The target was the small CPxCG-related zinc finger protein from Haloprofundus.

Target sequence: MDPTTGAMDPKTKRQHECAIAVPRTERDAAVELIRDDILSELTEECPECGHYATLSTYEPTFFEGRDPEKISVAFTCPSCEWPIGLNL

Starting binder: SEFEWTPEHEEMMQKMMEEFIEEYAEEKGMSPEQQEKFKSKFANNPKQQKIWKKIFEALIKKFGKQ

This is the structural model for those sequences.
């Protein structure tokens, strides 16, 4: 089992490592995009309790993460508060 | 503009998911034991992984440098 099959040069790998770089001025829009464009199209059972709902109905909760330069948001299941979220 | 999921995307998604899990657990005041159970539920739940992958793909398409 040889891990060399993904042999990108180091510069290209660094670019891919930073594939998600949300500018500070676009972070609120990214949160809205997640809810409005992504979660609104997902109707799934909560992974924890099985509550069946469109995920855009999950309530957003903002919190302070480790990096104050990022936005930390959790979209929580309305039944059991299981979170789906990101630090951007 | 065509998106192709790569092993590097998988690693980044897992890293971001782990970072969220840790920071959320701290916000909720979870003990180290509670955190490990919480992380295990994320890692071992295909539905959670599927949802996260969809979110991550959309973010890359919108905000990725490529």
């Amino acid at each position: 089992m040889d891990p060399t099959t993904g042999a990108m040069d180091p510069k290209t790998k660094r670019q891919h490592e930073c594939a998600i770089a949300v500018p500070r001025t676009e972070r609120d829009a990214a949160v809205e995009l997640i809810r409005d464009d992504i979660l609104s199209e997902l109707t799934e059972e909560c992974p924890e309790c099985g509550h069946y709902a469109t995920l855009s109905t999950y309530e957003p909760t903002f919190f302070e993460g480790r990096d104050p330069e990022k936005i930390s948001v959790a979209f929580t299941c309305p039944s059991c508060e299981w979170p789906i979220g990101l630090n951007l | 503009s065509e998106f192709e999921w790569t092993p590097e995307h998988e690693e980044m998604m897992q890293k971001m998911m782990e970072e969220f899990i840790e920071e959320y657990a701290e916000e909720k005041g979870m003990s180290p034991e509670q955190q490990e159970k919480f992380k295990s539920k994320f890692a071992n739940n295909p539905k959670q992984q599927k949802i996260w992958k969809k979110i991550f793909e959309a973010l890359i398409k919108k905000f990725g440098k490529q």

All structures here were modeled, so every effect on binding is a prediction rather than a measurement.

## Mutant 1: Q48M/W52F

In the binder's third helix, Gln48 touched target Pro47 and hydrogen-bonded to Trp82, while binder Trp52 lay on target Gly85 and Leu86. Compared with the starting design, Q48M/W52F was predicted to enhance affinity and became the incumbent. Met48 rested against target Pro47 and Trp82, and the smaller Phe52 kept Leu86. Nonpolar packing may have suited this patch better than a hydrogen bond.

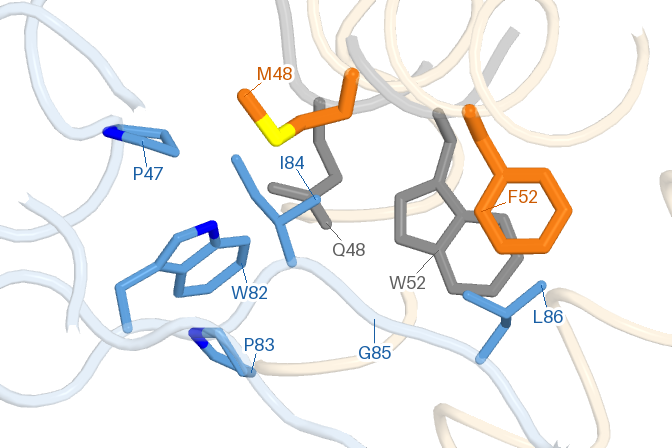
Q48M/W52F near target Pro47, Trp82 and Leu86, with old side chains gray, new ones orange and target residues blue. Each close-up shows one of several predicted models, with close polar atoms joined by dashes; the text counts only contacts that most of the models share.

## Mutant 2: K15R/E19S/E26R/F42Y

In the binder's first helix, Lys15 and Glu19 lacked steady contacts and Glu26 paired with target Arg66; second-helix Phe42 touched target Trp82. With these mutations, the modeled binder appeared to outbind the incumbent and replaced it. Tyr42 added packing and a backbone hydrogen bond at target Pro83, Ser19 hydrogen-bonded to target Asn87, and Arg15 grazed target Glu17. The new bonds perhaps outweighed placing Arg26 beside the like-charged target Arg66.

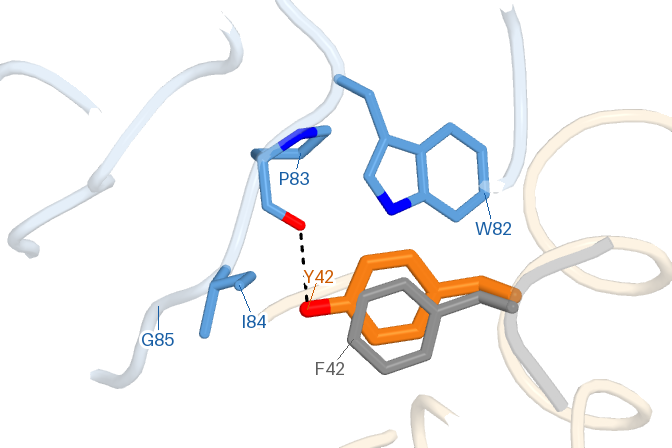
F42Y near target Trp82 and Pro83.

## Mutant 3: M48L/I51Y

Binder Met48 touched target Pro47, Trp82 and Ile84, and binder Ile51 sat among target Leu42, Leu55 and Ile84. When M48L/I51Y was introduced, predicted binding declined. Leu48 lost target Pro47, while Tyr51 additionally reached target Glu44. Branched leucine or bulky tyrosine may have fitted this nonpolar patch less well.

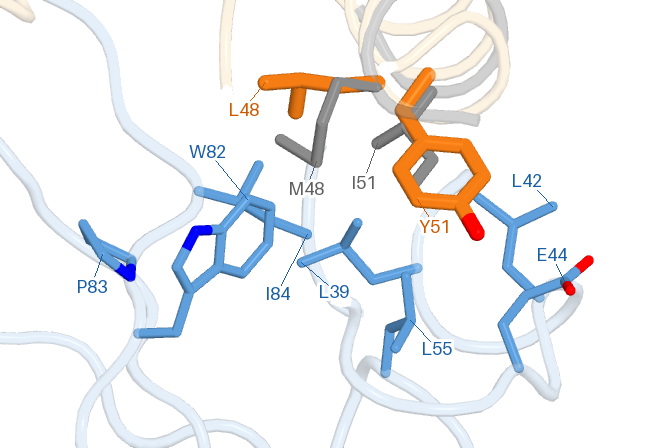
M48L/I51Y near target Leu42, Glu44, Leu55, Trp82 and Ile84.

## Mutant 4: E23V/K47H

Binder Glu23 lay against target Gly65 and bonded to both the backbone and the charged side chain of Arg66; binder Lys47 brushed target Glu44 and Glu45. E23V/K47H was predicted to reduce affinity relative to the incumbent. Val23 touched only target Phe63, and His47 hydrogen-bonded to target Glu44. Removing the carboxylate that held the target's Arg66 loop was the likely cost.

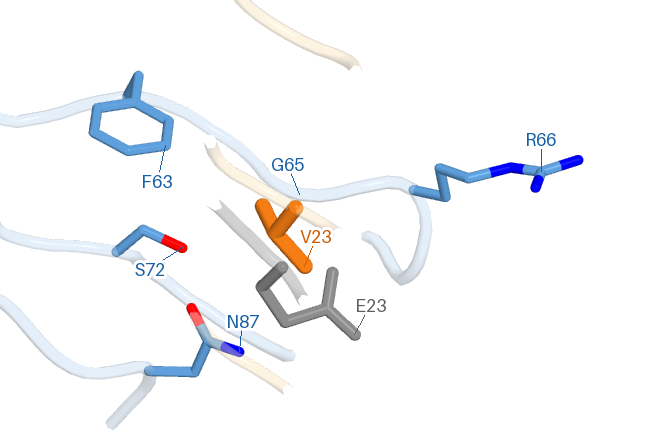
E23V near target Phe63, Gly65 and Arg66.

## Mutant 5: E23D/F63Y

Binder Glu23 held the target's Arg66 loop, and binder Phe63, ending the third helix, lay on target Val22, Glu26 and Ala30. With E23D/F63Y in place, the binder appeared in the model to outbind the incumbent, and both mutations were kept. Asp23 preserved the loop contacts and hydrogen-bonded to target Asn87. Tyr63 added target Pro23 and a hydrogen bond to Glu26. Either could have helped by extending an existing contact.

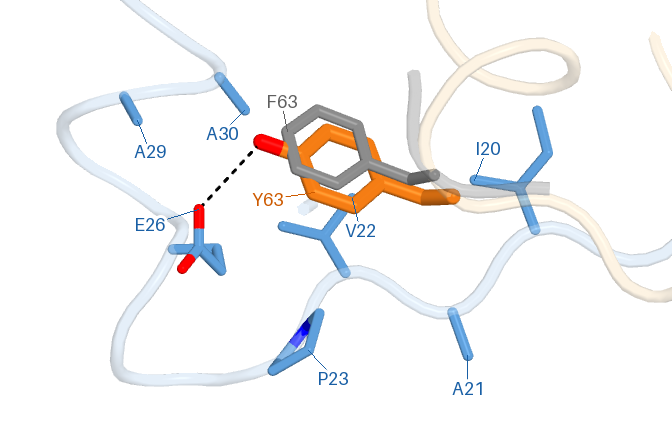
F63Y near target Val22, Pro23, Glu26 and Ala30.

## Mutant 6: Y24M/M48E

Binder Tyr24 covered target Phe63, Ala74 and Pro83 and hydrogen-bonded to the Glu81 backbone; binder Met48 touched target Pro47 and Trp82. On introducing Y24M/M48E, computed binding declined. Met24 lost target Ala74 and Glu81, while Glu48 gained a hydrogen bond to target Trp82. That bond probably could not offset removing a ring or putting charge against nonpolar surface.

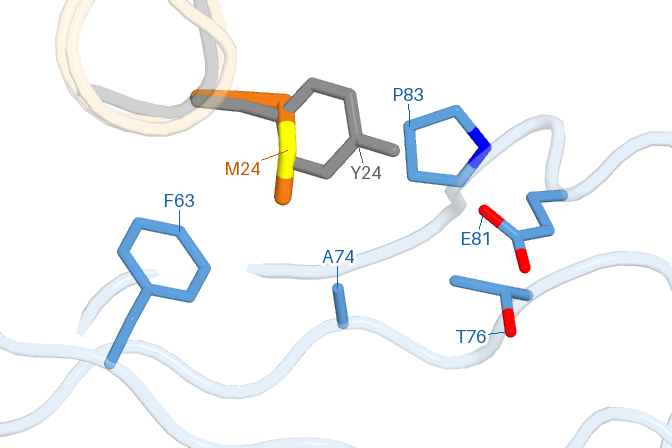
Y24M near target Phe63, Ala74, Glu81 and Pro83.

## Mutant 7: F20M/M48I

Binder Phe20, in the first helix, spanned target Phe63, Ala74, Pro83, Gly85 and Leu86; binder Met48 met target Pro47 and Trp82. Against the incumbent, F20M/M48I was predicted to reduce affinity sharply. The mutant could not be placed reliably, leaving its contacts unknown. Losing the broad ring across the target's strands was a plausible cause.

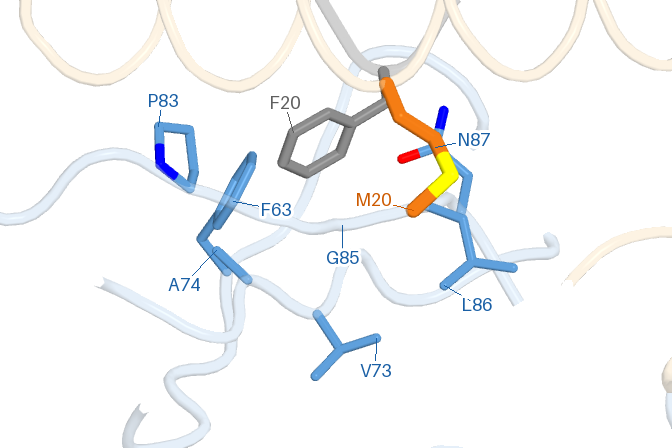
F20M laid onto the earlier design's pose, near target Phe63, Ala74 and Gly85.

## Mutant 8: A58P/K65Y

Binder Ala58, in the third helix, touched target Ile38, and Lys65 in the binder's tail touched target His16. With A58P/K65Y, the binder was predicted to underperform the incumbent by far. No trustworthy complex emerged. Proline cannot donate a backbone hydrogen bond and may have distorted the helix.

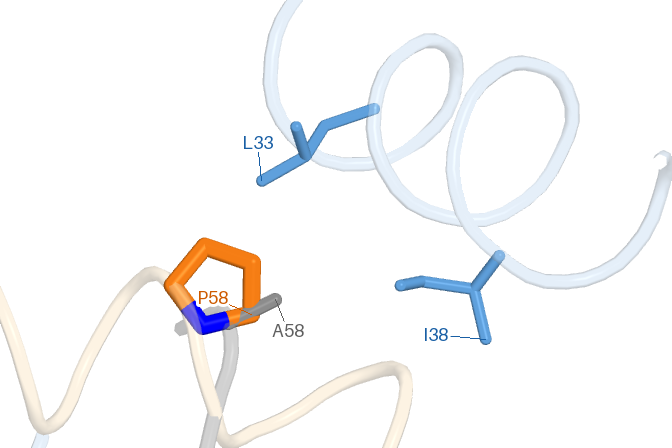
A58P laid onto the earlier design's pose, near target Leu33 and Ile38.

## Mutant 9: Y24F/F52H

Binder Tyr24 combined ring packing with a hydrogen bond to the target's Glu81 backbone, and binder Phe52 rested on target Gly85. When Y24F/F52H was introduced, predicted binding improved, making this the incumbent. Phe24 kept the packing without the bond, and His52 only skimmed target Gly85. Binder Lys28 gained a salt bridge to target Glu81 and binder Phe20 reached target Ile84, so the benefit may have been indirect.

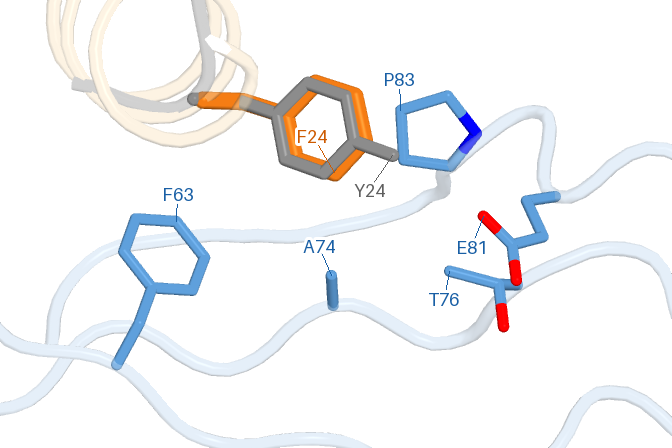
Y24F near target Phe63, Ala74, Glu81 and Pro83.

## Mutant 10: E11I/M48R/I60L/G64L

Binder Glu11 hydrogen-bonded to target Gln15, and Met48 touched target Trp82 and Ile84. Binder Ile60 met target Cys18 and Ile20, and Gly64 grazed target Ala19. Together, the mutations were predicted to reduce affinity greatly. Ile11 and Leu64 found no stable partners, Arg48 lost target Ile84, and Leu60 lost target Cys18. Binder Glu8 also released target Arg14, suggesting that this end of the interface had loosened.

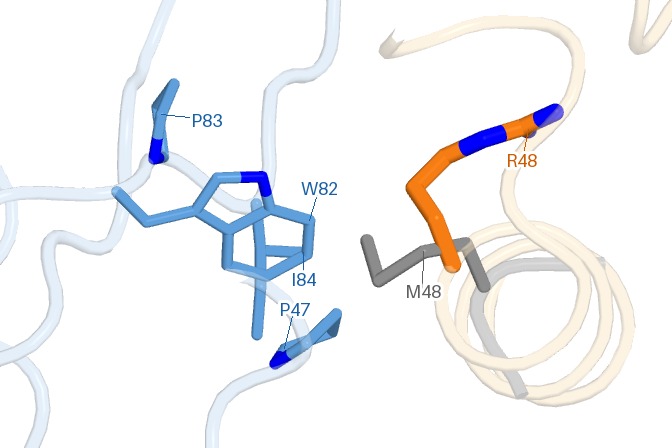
M48R near target Trp82 and Ile84.

## Mutant 11: F24Y/Y63F

Binder Phe24 covered target Phe63, Ala74 and Pro83, while binder Tyr63 hydrogen-bonded to target Glu26 and packed around Val22. With both reverted, the modeled binder appeared to match the incumbent, which stayed. Tyr24 regained its bond to the target's Glu81 backbone; binder Phe63 lost the Glu26 bond and the Pro23 contact. Either the effects canceled or the rings mattered more than their hydroxyls.

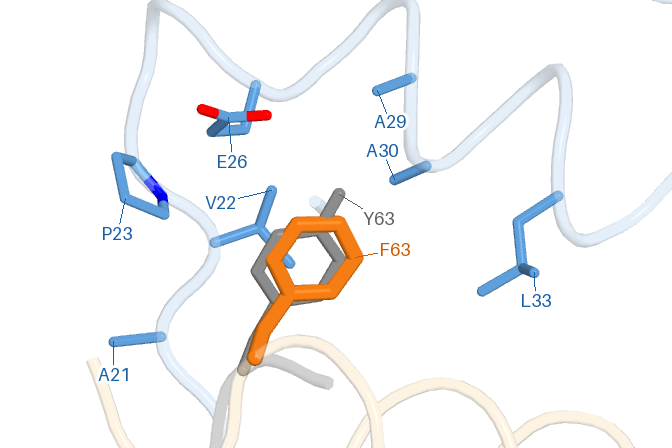
Y63F near target Val22, Pro23, Glu26 and Ala30.

## Mutant 12: E8Q/F20Q

Binder Glu8, early in the first helix, formed a salt bridge with target Arg14, and binder Phe20 spanned the target's strands. With E8Q/F20Q introduced, computed binding fell steeply. Neutral Gln8 lost the bridge. Gln20 hydrogen-bonded to the target's Gly85 backbone but left Phe63, Ala74, Pro83 and Ile84, probably a poor exchange for nonpolar burial.

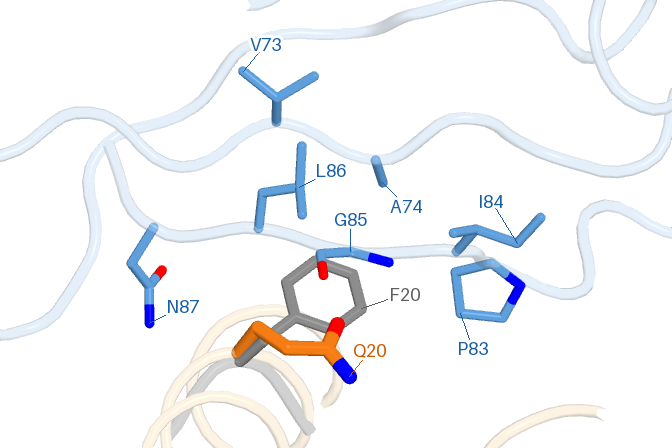
F20Q near target Ala74, Pro83, Gly85 and Leu86.

## Mutant 13: T6D/F20M/D23E/K41R

Binder Thr6 brushed target Cys18, Phe20 covered the target's strands, Asp23 held target Arg66 and Asn87, and Lys41 met target Glu48 and Trp82. This set was predicted to reduce affinity far below the incumbent's. Asp6 had no lasting contact. Met20 lost target Phe63, Ala74 and Ile84, Glu23 shifted to target Ser72, and Arg41 kept only its salt bridge. Since glutamate at 23 had held target Arg66 earlier, the missing ring seemed the likelier cause.

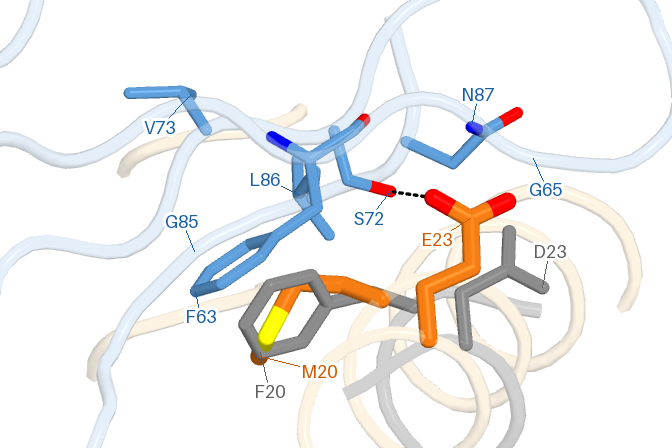
F20M/D23E near target Phe63, Gly65, Ser72 and Asn87.

## Mutant 14: R26K/Y63K

Binder Arg26 lay beside target Arg66, and binder Tyr63 covered target Val22, Pro23, Glu26 and Ala30. With R26K/Y63K, the binder was predicted to fall well short of the incumbent. Neither lysine made a steady contact, even with acidic target Glu26 available near position 63. That site apparently favored a ring over a complementary charge.

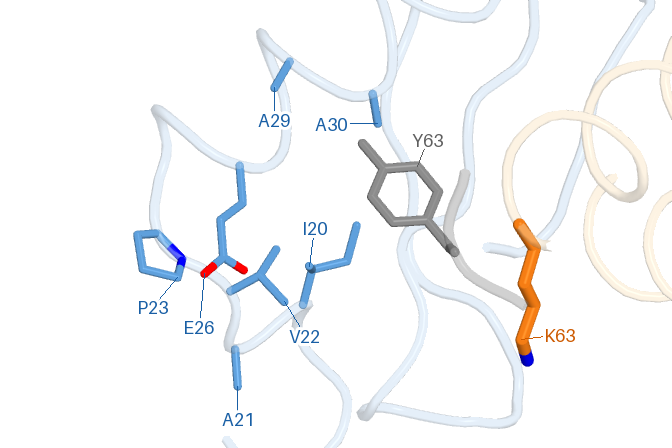
Y63K near target Val22, Pro23, Glu26 and Ala30.

## Mutant 15: H9M/F20Q

Binder His9 touched target Cys18, and binder Phe20 bridged the target's strands. When H9M/F20Q was introduced, predicted binding declined heavily. Met9 lost contact, and Gln20 reached only target Gly85, Leu86 and Asn87. The first helix also released target Arg14 and Gln15. A polar amide again seemed a poor substitute for the ring.

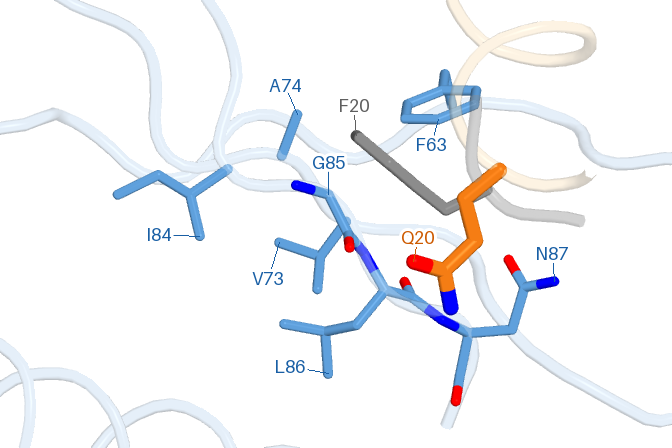
F20Q near target Gly85, Leu86 and Asn87.

## Mutant 16: F20L/Y63E

Binder Phe20 lay across the target's strands, and binder Tyr63 sat by target Val22 and Glu26. F20L/Y63E was predicted to reduce affinity markedly against the incumbent. Leu20 kept only target Ala74, Ile84 and Gly85, and Glu63 merely grazed target Ile20. Leucine probably covered too little surface, and target Glu26 may have repelled the new carboxylate.

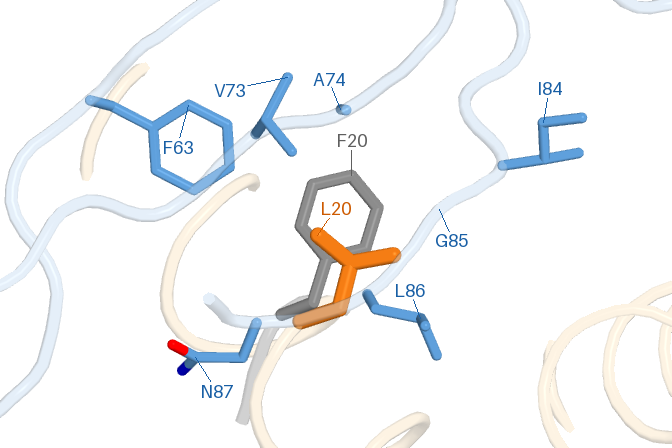
F20L near target Ala74, Ile84 and Gly85.

## Mutant 17: S19N/Y42L

Binder Ser19 hydrogen-bonded to target Asn87, while binder Tyr42 packed against target Trp82 and Pro83 and bonded to the latter's backbone. With S19N/Y42L, the modeled binder appeared to underperform the incumbent. Asn19 merely touched target Asn87, and Leu42 retained only target Trp82. Losing both hydrogen bonds plausibly explained the decline.

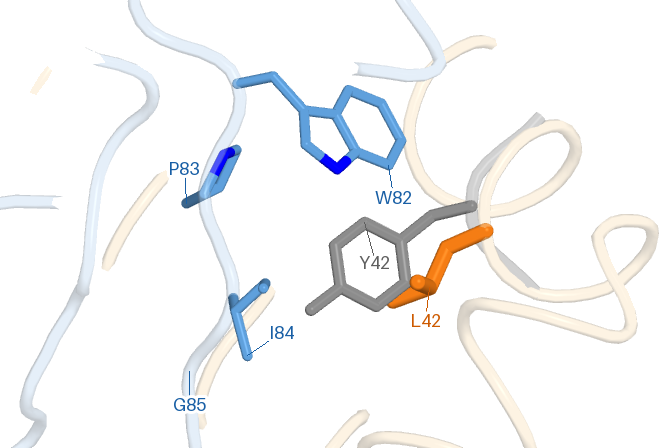
Y42L near target Trp82 and Pro83.

## Mutant 18: Y42L/L59Y

Binder Tyr42 held target Trp82 and Pro83, and third-helix Leu59 rested on target Ile20. On introducing Y42L/L59Y, computed binding dropped sharply. Leu42 again lost target Pro83. Tyr59 bonded to the target's Ile20 backbone and reached Leu88, but first-helix contacts with target Arg14 and Cys18 disappeared. The larger side chain may have shifted the binder.

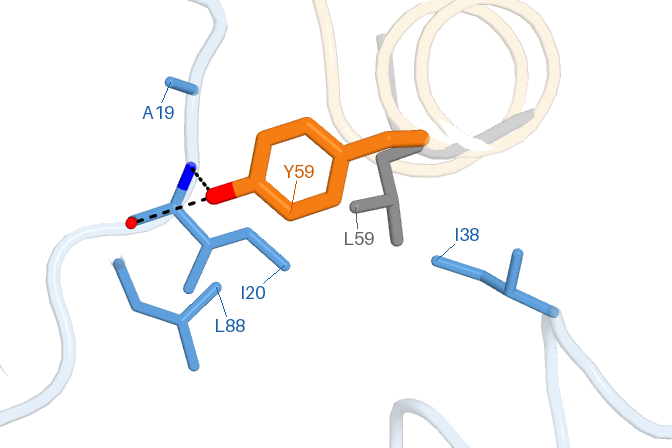
L59Y near target Ile20 and Leu88, with the old binder laid onto the new pose.

## What the target wants

Mutant 9 was the best overall, with a confidently modeled interface and far better predicted binding than the start. It carried K15R/E19S/E23D/Y24F/E26R/F42Y/Q48M/W52H/F63Y.

Final binder: SEFEWTPEHEEMMQRMMESFIEDFAREKGMSPEQQEKFKSKYANNPKMQKIHKKIFEALIKKYGKQ

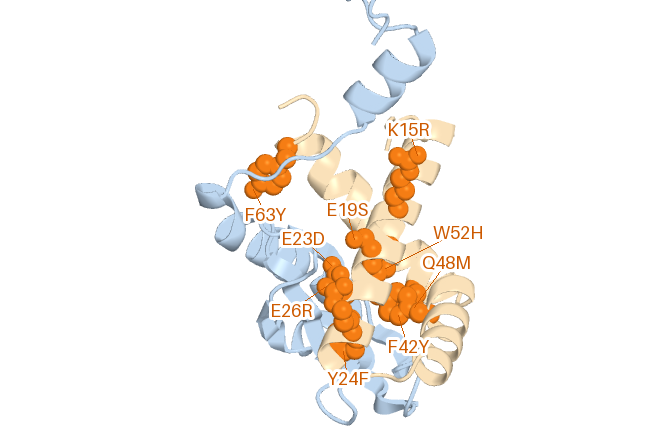
The final complex, with target pale blue, binder pale orange and side chains that differ from the start as orange spheres.

Mutations always came in groups, so individual contributions remained inferences. The predictions favored aromatic rings on the binder: Phe20 across the target's strands, phenylalanine or tyrosine at 24 beside it, Tyr42 against target Trp82 and Pro83, and tyrosine or phenylalanine at 63 by target Val22. Every mutant lacking Phe20 fared far worse.

They also favored flexible, nonpolar Met48 against target Trp82 and Ile84, and aliphatic side chains at binder positions 51 and 59. Around this packing, the preferred polar contacts ran from binder Asp23 to target Arg66, Ser19 to target Asn87, and Glu8 to target Arg14. The predictions argued against removing those rings, placing charge at 48 or 63, dropping the acid at 23, putting tyrosine at 51 or 59, or introducing proline into the third helix.